A nanobody against a TusA family sulfurtransferase

The target is a sulfurtransferase TusA family protein from Candidatus Bathyarchaeota archaeon.

Target sequence: MDRLILDARGKMCPWPVLLTSEKLKTIDSGALIEVIVDYPPAKENVVRFAEMKGHVVVDVKEENGQWRIIIKKS

Starting nanobody, the first reference, numbered sequentially along the chain: QVQLVESGGGLVQAGGSLRLSCAASGSISPNGLEGWYRQAPGKQRELVAAIYNDGDAAYADSVKGRFTLSRDNAKNTVYLQMNSLKPEDTAVYYCNVDDPDDYWGQGTQVTVSS

A model of the two together, with the target as the first chain:
Amino acid sequence: MDRLILDARGKMCPWPVLLTSEKLKTIDSGALIEVIVDYPPAKENVVRFAEMKGHVVVDVKEENGQWRIIIKKS
Amino acid sequence: QVQLVESGGGLVQAGGSLRLSCAASGSISPNGLEGWYRQAPGKQRELVAAIYNDGDAAYADSVKGRFTLSRDNAKNTVYLQMNSLKPEDTAVYYCNVDDPDDYWGQGTQVTVSS
């Protein structure tokens, strides 16, 4: 199943977490989403939120002040 | 278990104000996502305002400058101050807490007459 992409660049907190929360409600367990952020506190908050909810942060790729956060819905 | 109780809805004339309250009856993590959504008849539920942790609040464009979200941590209560109300604000307003489970209140009706 193709990975869904959520582009949250240009969004200040709490929007990246809010958007991630809403997107996660639309996918099945075991599915992957990729969340793209360009604001360091947003990266920290999205990772923390996903892990608190019990999901798995599979990878965080950083390039040029942007982060691609790969989350597997548990 | 967390239970959410909304209050403060009602009938108001256009241009008026209402203050909604959402009191939680259980333990909520300080890192929870808390906010208000609304649903008008025949429409999808939409975000009104939300806050994560003690950071800045996010607002839907349609309510920016008119609605203010605040939290009273001592009372474990979130408030939505709604000013300059318009008939298009008429909806059932739902309190939501997403931490770690997703909790919703029963909804409170807000009706704004012209």

All structures and binding effects described here are computed predictions, and none has been measured.

(1) The mutant Y52F+D98W underperforms the reference in silico. In the reference, Y52 of the binder's CDR2 rests against target V17, N45 and F49, while D98 of CDR3 forms a hydrogen bond to target S21 and a salt bridge to target K53. Phenylalanine keeps the ring at 52 but lacks the hydroxyl, and tryptophan replaces a small acid at 98 with a bulky, neutral side chain. The mutant cannot be placed reliably on the target, so its contacts are unknown. Losing the acid beside K53 is a plausible cause, although either substitution could contribute.

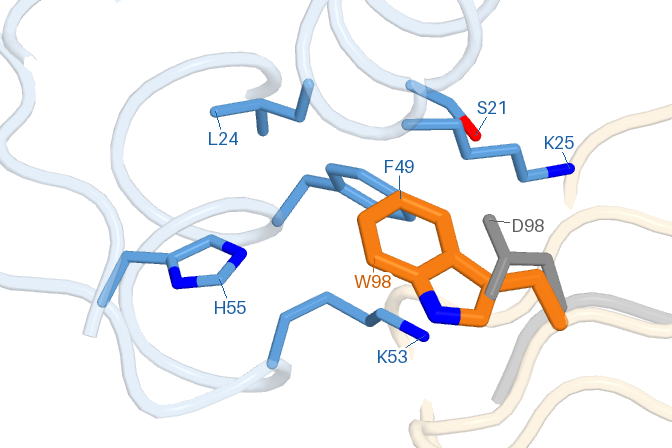
D98W, laid onto the reference pose near target S21, K25, F49 and K53, with the old side chain in gray, the new one in orange and target residues in blue. In every panel, a dashed line is a polar contact in that particular model; a bond that most other predictions lack is treated as absent in the text.

(2) A57E+D102E performs on a par with the reference in silico. Binder position 57, in CDR2, only grazes target P14 as either alanine or glutamate. In CDR3, E102 preserves the salt bridge that D102 makes with target K25, which suggests that an acid of either length can reach this lysine. Nearby, binder Y52 exchanges its contact with target F49 for one with P14, and binder D56 settles against target C13 and P14. These shifts bring no net advantage, and the reference is unchanged.

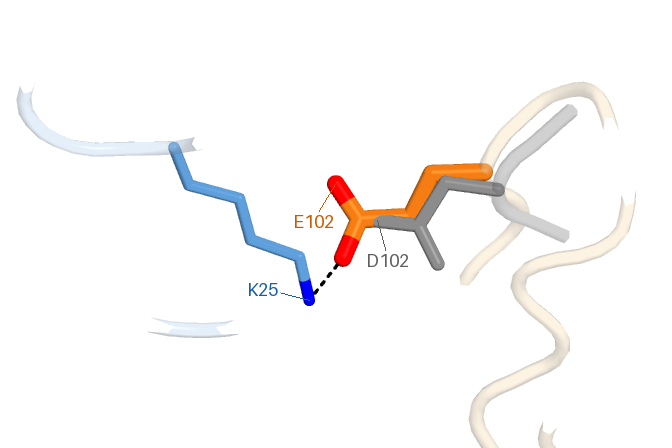
D102E beside target K25.

(3) With Y52L+D101Y, the design comes out about level with the reference in silico. Leucine keeps a hydrophobic side chain where binder Y52 meets target V17, N45 and F49, while tyrosine replaces a CDR3 aspartate that makes only marginal contact with target K53. The predicted arrangement of the complex is uncertain, so the tie cannot be explained from contacts and is weak evidence that leucine can stand in for the ring. Neither substitution is retained.

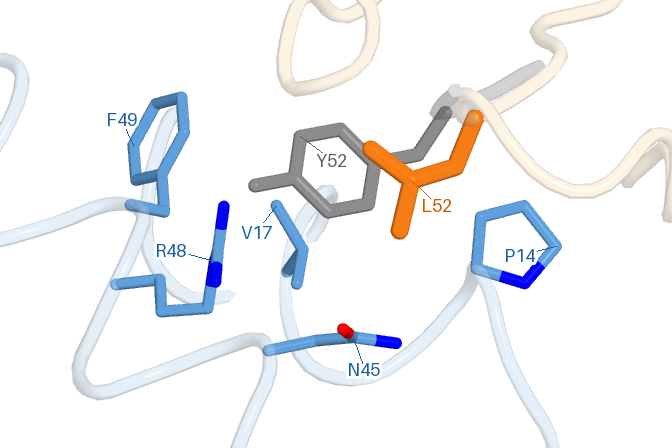
Y52L among target P14, V17, N45, R48 and F49.

(4) The pair A57L+D102Y underperforms in silico. Binder A57 lies at the fringe of the interface near target P14, whereas D102 supplies a salt bridge to target K25 that a neutral tyrosine cannot form. No dependable model of the complex emerges. Removal of the charge is the more obvious liability, but an effect of the larger side chain at 57 cannot be excluded.

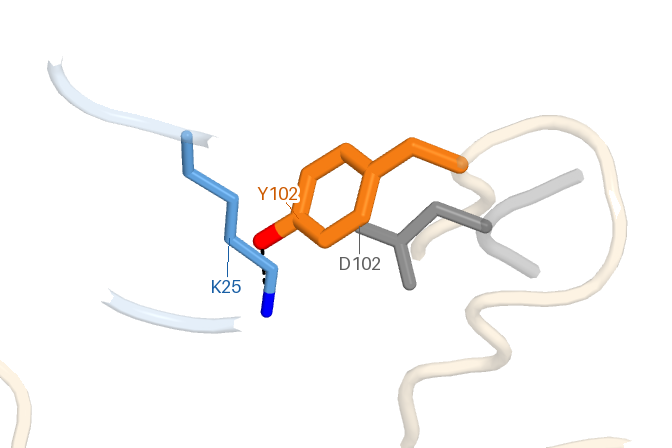
D102Y beside target K25.

(5) Y52S+D102Y underperforms the reference in silico, and its position on the target is unresolved. Serine is too small to cover the surface that binder Y52 occupies on target V17, N45 and F49, and tyrosine at 102 again removes the charge facing target K25. Both mutants carrying D102Y fall behind, which is consistent with a preference for an acid there, although each includes a second substitution.

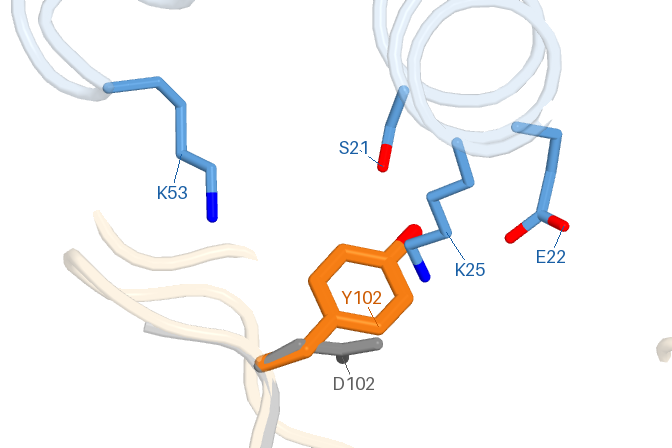
D102Y, laid onto the reference pose near target S21, E22, K25 and K53.

(6) The CDR2 mutant Y52V+D56K underperforms in silico. Valine is hydrophobic but short and branched, and probably cannot span target V17, N45 and F49 as the tyrosine does. D56K reverses the charge of a binder residue that only brushes target C13 and P14. The prediction gives no trustworthy binding geometry, as with every other mutant so far that replaces Y52, so the tyrosine may help to fix the nanobody's orientation.

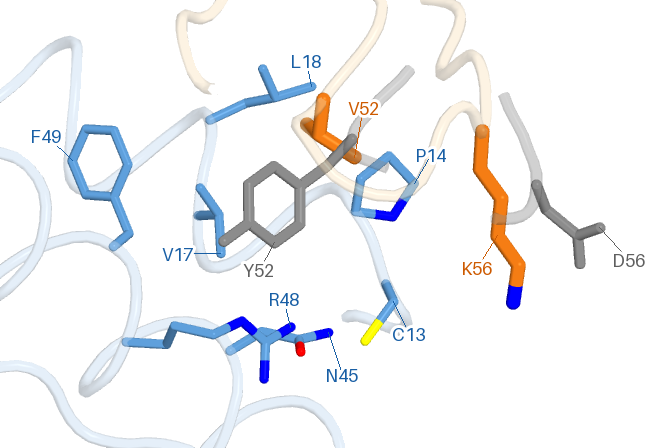
Y52V and D56K near target C13, P14, V17, N45 and F49.

(7) Combining D98G+D99S gives a design that underperforms the reference in silico. In the reference, binder D98 engages target S21 and K53, and binder D99 lies against target M52. Glycine has no side chain to make these polar interactions and also loosens the CDR3 backbone, while serine removes a second negative charge. The complex is not modelled with confidence. The loss at 98 is a likely explanation, but the two effects are not separated.

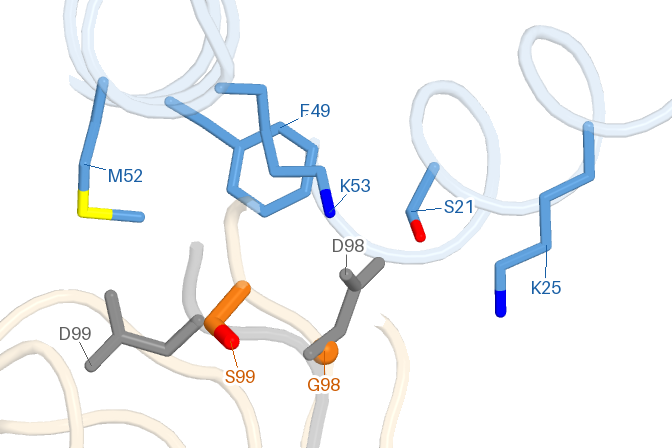
D98G and D99S, laid onto the reference pose near target S21, K25, M52 and K53.

(8) A58S+D98H underperforms in silico. Binder A58, in CDR2, sets its methyl group against target P14 and W15, and serine adds a hydroxyl to this largely nonpolar contact. Histidine at 98 can form hydrogen bonds but is not negatively charged, so it cannot reproduce the salt bridge to target K53. Although no reliable structure is available, a pattern is forming: mutants with a large, a minimal or a polar replacement for the acid at 98 all fall behind. The starting design remains the reference.

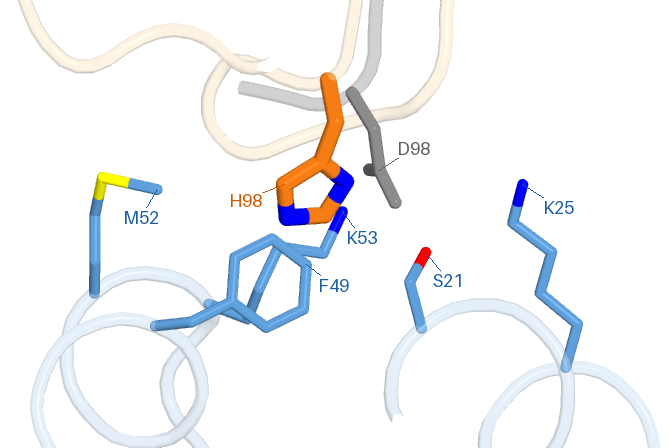
D98H, laid onto the reference pose near target S21, K25, F49 and K53.

(9) The mutant N31D+D98E outperforms the reference in silico. In CDR1, binder N31 makes only slight contact with target R48 and M52, whereas D31 forms a salt bridge with R48 and rests on M52. At 98, glutamate keeps the hydrogen bond to target S21 and the salt bridge to K53, and with its extra methylene it also pairs with K25 and contacts F49. Binder L33 gains contacts with target V17 and F49 as well. One possible cost is that E98 lies close to the like charge of target E22. Better pairing of acids with the target's basic residues probably accounts for the gain, and both substitutions enter the reference.

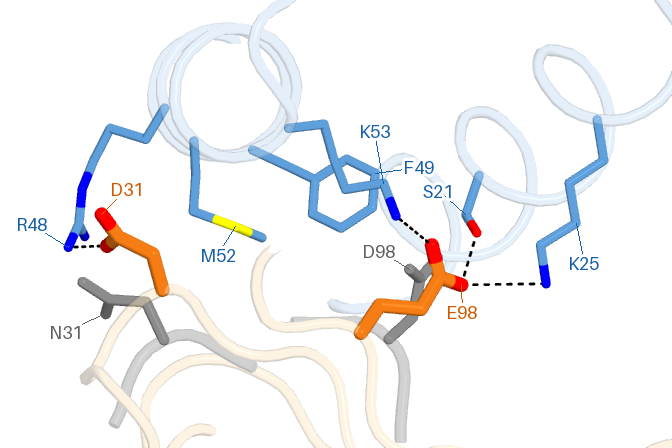
N31D and D98E with target S21, K25, R48, F49, M52 and K53.

(10) D56P+A58G, both in CDR2, outperforms the reference in silico. Binder D56 only skims target C13 and P14, while P56 sits against C13, offering a nonpolar ring to this target loop. G58 largely gives up the contact that alanine makes with target P14 and W15. The close approach between binder E98 and target E22 also disappears. A stiffer loop at 56 and more room at 58 may let the nanobody seat more favorably, though the individual contributions are unknown. This mutant becomes the reference.

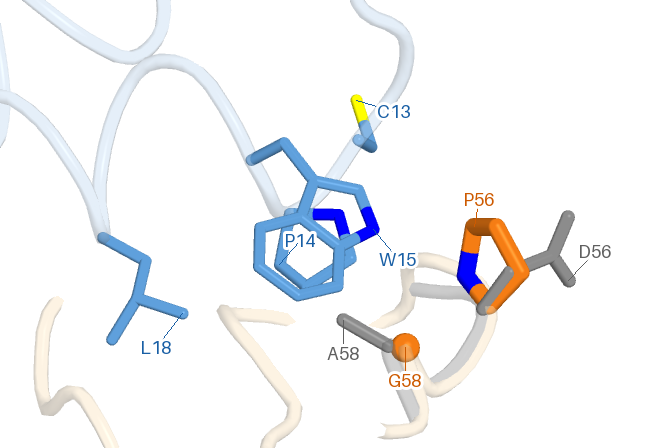
D56P and A58G near target C13, P14, W15 and L18.

(11) L33F+D99P underperforms the reference by a wide margin in silico. In CDR1, F33 contacts the same target residues as the leucine, namely V17, L18 and F49. In CDR3, P99 lies against target F49, M52 and K53, where D99 now only grazes M52, and binder E98 adds packing with F49 and K53. However, binder D31 loses its salt bridge to target R48, and binder P100 loses its contact with M52. The larger ring at 33 or the constrained backbone at 99 may displace neighboring residues, and the added packing evidently does not compensate.

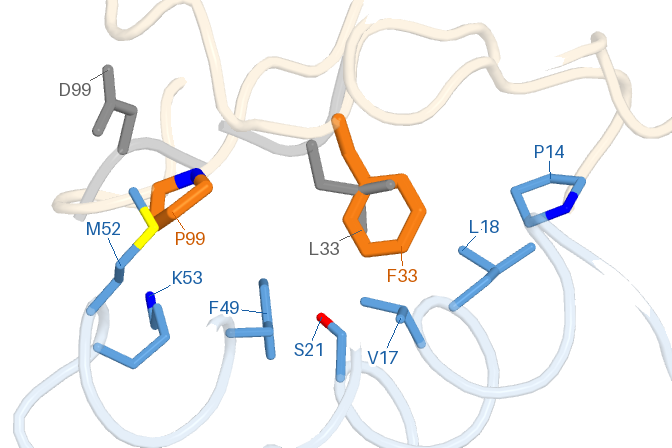
L33F and D99P near target V17, L18, F49, M52 and K53.

(12) With E34I+A57P, the design outperforms the reference in silico. Binder position 34, in CDR1, has no persistent contact with the target before or after the substitution, and position 57 stays at the margin of target P14. The only other difference is that binder P56 loses its contact with target C13, so the contacts do not explain the improvement. Isoleucine may suit the nanobody's own fold better, or a second proline may stiffen CDR2. Both substitutions are carried forward.

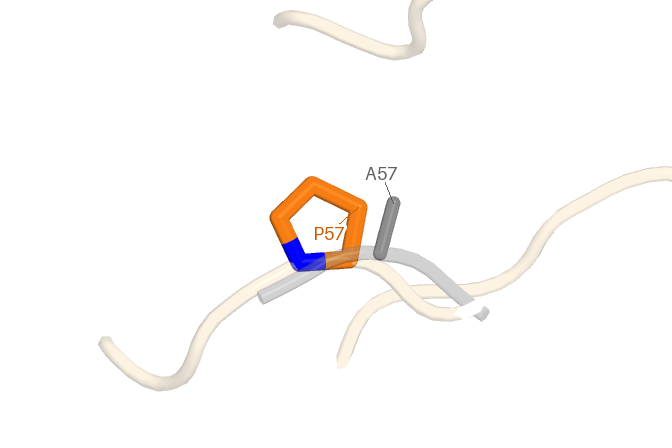
A57P, with no target residue close enough to be drawn.

(13) The pair P57A+D102E underperforms in silico. Restoring alanine at binder position 57 leaves the faint contact with target P14 as it is and returns binder P56 to target C13. E102 maintains the salt bridge to target K25. Because D102E is also present in mutant 2, which ties with its reference, the loss of P57 is the likelier cause, perhaps through the shape of the loop. The backgrounds differ, so this remains an inference, and the reference keeps P57 and D102.

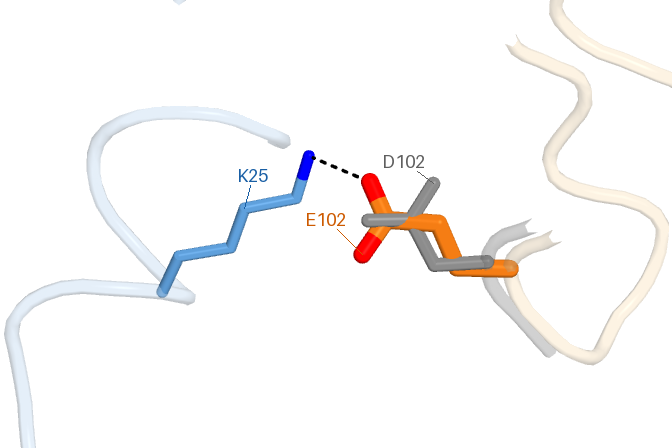
D102E with target K25.

(14) A50Y+D99K falls far behind the reference in silico. Binder A50, in CDR2, lies against target L18, and the much larger tyrosine reaches no additional partner. K99, like the aspartate, has little contact with target M52, but it brings a positive charge toward a surface that already carries target R48 and K53. Framework residue Y37 of the binder gains a hydrogen bond to target E22, and binder E98 gains contact with F49, so lost contacts do not account for the result. Crowding at 50 and repulsion at 99 are both plausible.

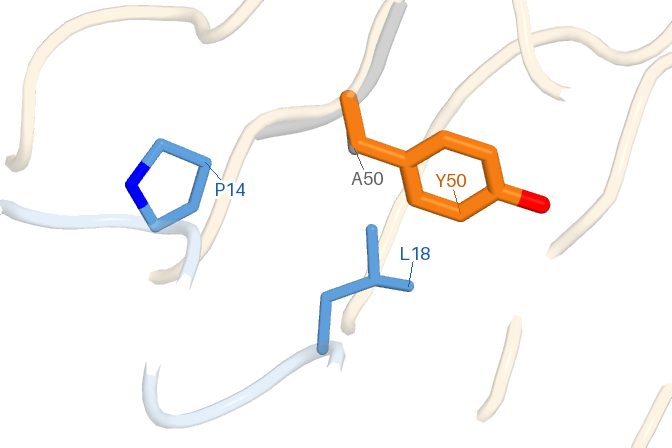
A50Y near target P14 and L18.

(15) The mutant Y59N+E98F underperforms heavily in silico. Binder position 59, in CDR2, is peripheral to target W15 with either side chain. F98 lies against target S21, K25, F49 and K53, but cannot make the hydrogen bond and salt bridges that E98 provides. Binder P100 also loses its contact with target M52 and its backbone hydrogen bond to K53, and binder D31 loses its packing against R48, although Y37 gains a hydrogen bond to target E22. Together with the earlier mutants at 98, this suggests that filling the space between the lysines is no substitute for matching their charge.

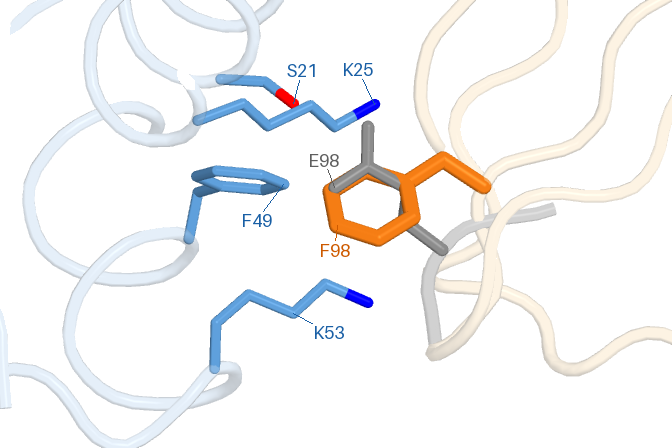
E98F among target S21, K25, F49 and K53.

(16) N53Y+D99S outperforms the reference in silico. In CDR2, binder N53 scarcely reaches target R48, whereas Y53 lies against it, and the neighboring Y52 now contacts R48 too. Aromatic rings are good partners for the flat, charged end of an arginine, which may explain the gain. S99 remains marginal to target M52, and binder E98 picks up contact with F49. Serine at 99 is thus tolerated here, pointing to D98G as the more likely liability in mutant 7. Both substitutions join the reference.

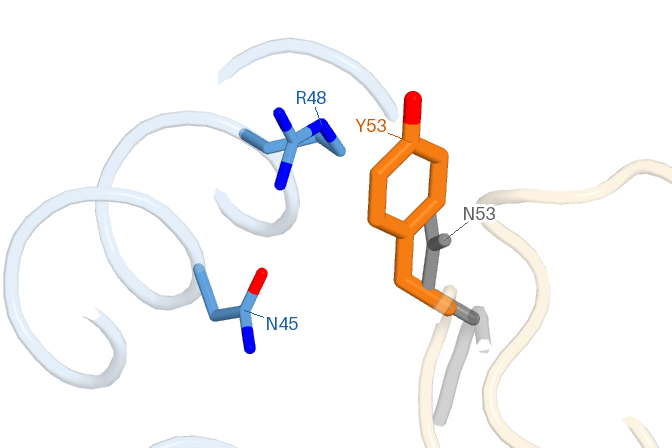
N53Y near target N45 and R48.

(17) In silico, L33N+G58A underperforms the reference by a large margin. Binder L33 covers the hydrophobic patch formed by target V17, L18 and F49, where a polar asparagine would find few hydrogen-bonding partners. G58A restores a methyl group near target P14 and W15. The mutant has no well-defined placement on the target, so its contacts cannot be compared. Since alanine at 58 is compatible with a defined complex in earlier designs, loss of the leucine is the stronger suspect.

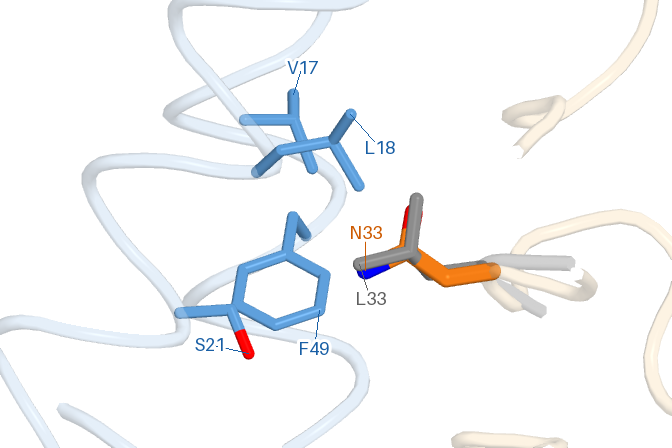
L33N near target V17, L18, S21 and F49.

(18) The mutant P30S+G32A+I51L outperforms the reference in silico. In CDR1, binder position 30 has no lasting target contact as proline or serine, and A32 loses the slight contact that glycine makes with target M52. In CDR2, L51 stays at the edge of target P14, as the isoleucine does. No new contact explains the improvement, which may instead come from loop conformation or packing within the nanobody. All three substitutions are retained.

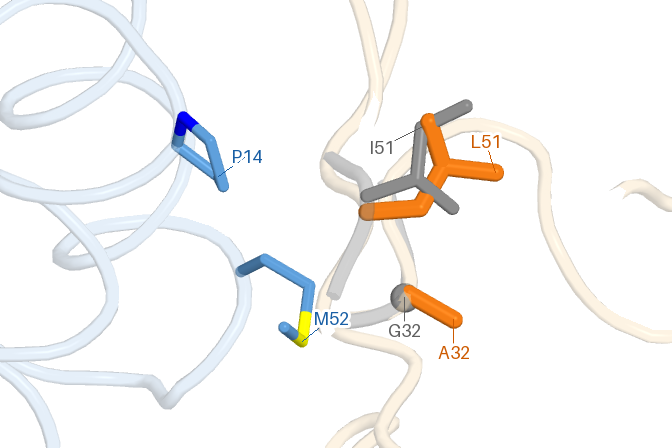
G32A and I51L near target P14 and M52.

Mutant 18 is the best design overall. It far outperforms the starting nanobody in silico, and its interface is predicted with confidence. Relative to the start, it carries P30S+N31D+G32A+E34I+I51L+N53Y+D56P+A57P+A58G+D98E+D99S.

Final sequence: QVQLVESGGGLVQAGGSLRLSCAASGSISSDALIGWYRQAPGKQRELVAALYYDGPPGYADSVKGRFTLSRDNAKNTVYLQMNSLKPEDTAVYYCNVESPDDYWGQGTQVTVSS

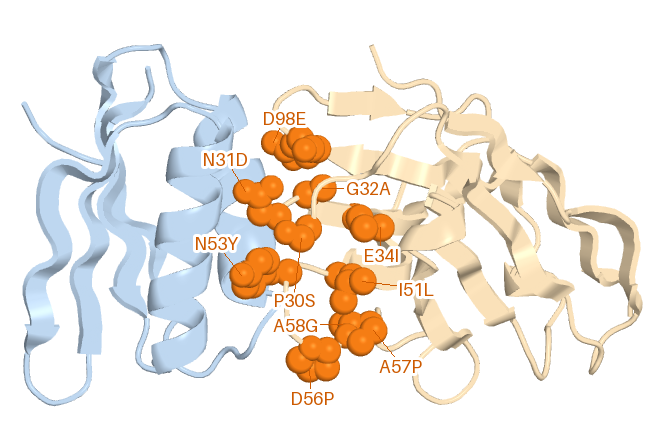
The final complex, with the target in pale blue, the binder in pale orange and the side chains that differ from the start as orange spheres.

Against this mainly helical site, the predictions favor a hydrophobic center flanked by partners for the target's basic residues. Binder L33 covers target V17, L18 and F49, framework L47 meets W15 and L18, and the small A50 fits against L18. Tyrosine is favored at binder position 52, where it contacts target V17, N45, R48 and F49 and forms a hydrogen bond to the F49 backbone. Binder Y53 also lies against R48, and D31 rests on R48 and M52, although its earlier salt bridge is absent from the final model.

In CDR3, the predictions favor glutamate at 98, which forms a hydrogen bond to target S21 and bridges K25 and K53, and an acid at 102 to pair with K25. Binder P100 contacts target M52 and K53 and adds a backbone hydrogen bond to K53. Prolines at 56 and 57 and glycine at 58 accompany better predicted binding despite little direct contact, so loop shape appears to matter too.

The predictions argue against removing the acid at binder position 98 or 102, replacing Y52 with a small residue, making 33 polar or bulkier, enlarging 50, and placing lysine or proline at 99. Because every mutant combines substitutions, these preferences are inferred from patterns and are not isolated effects.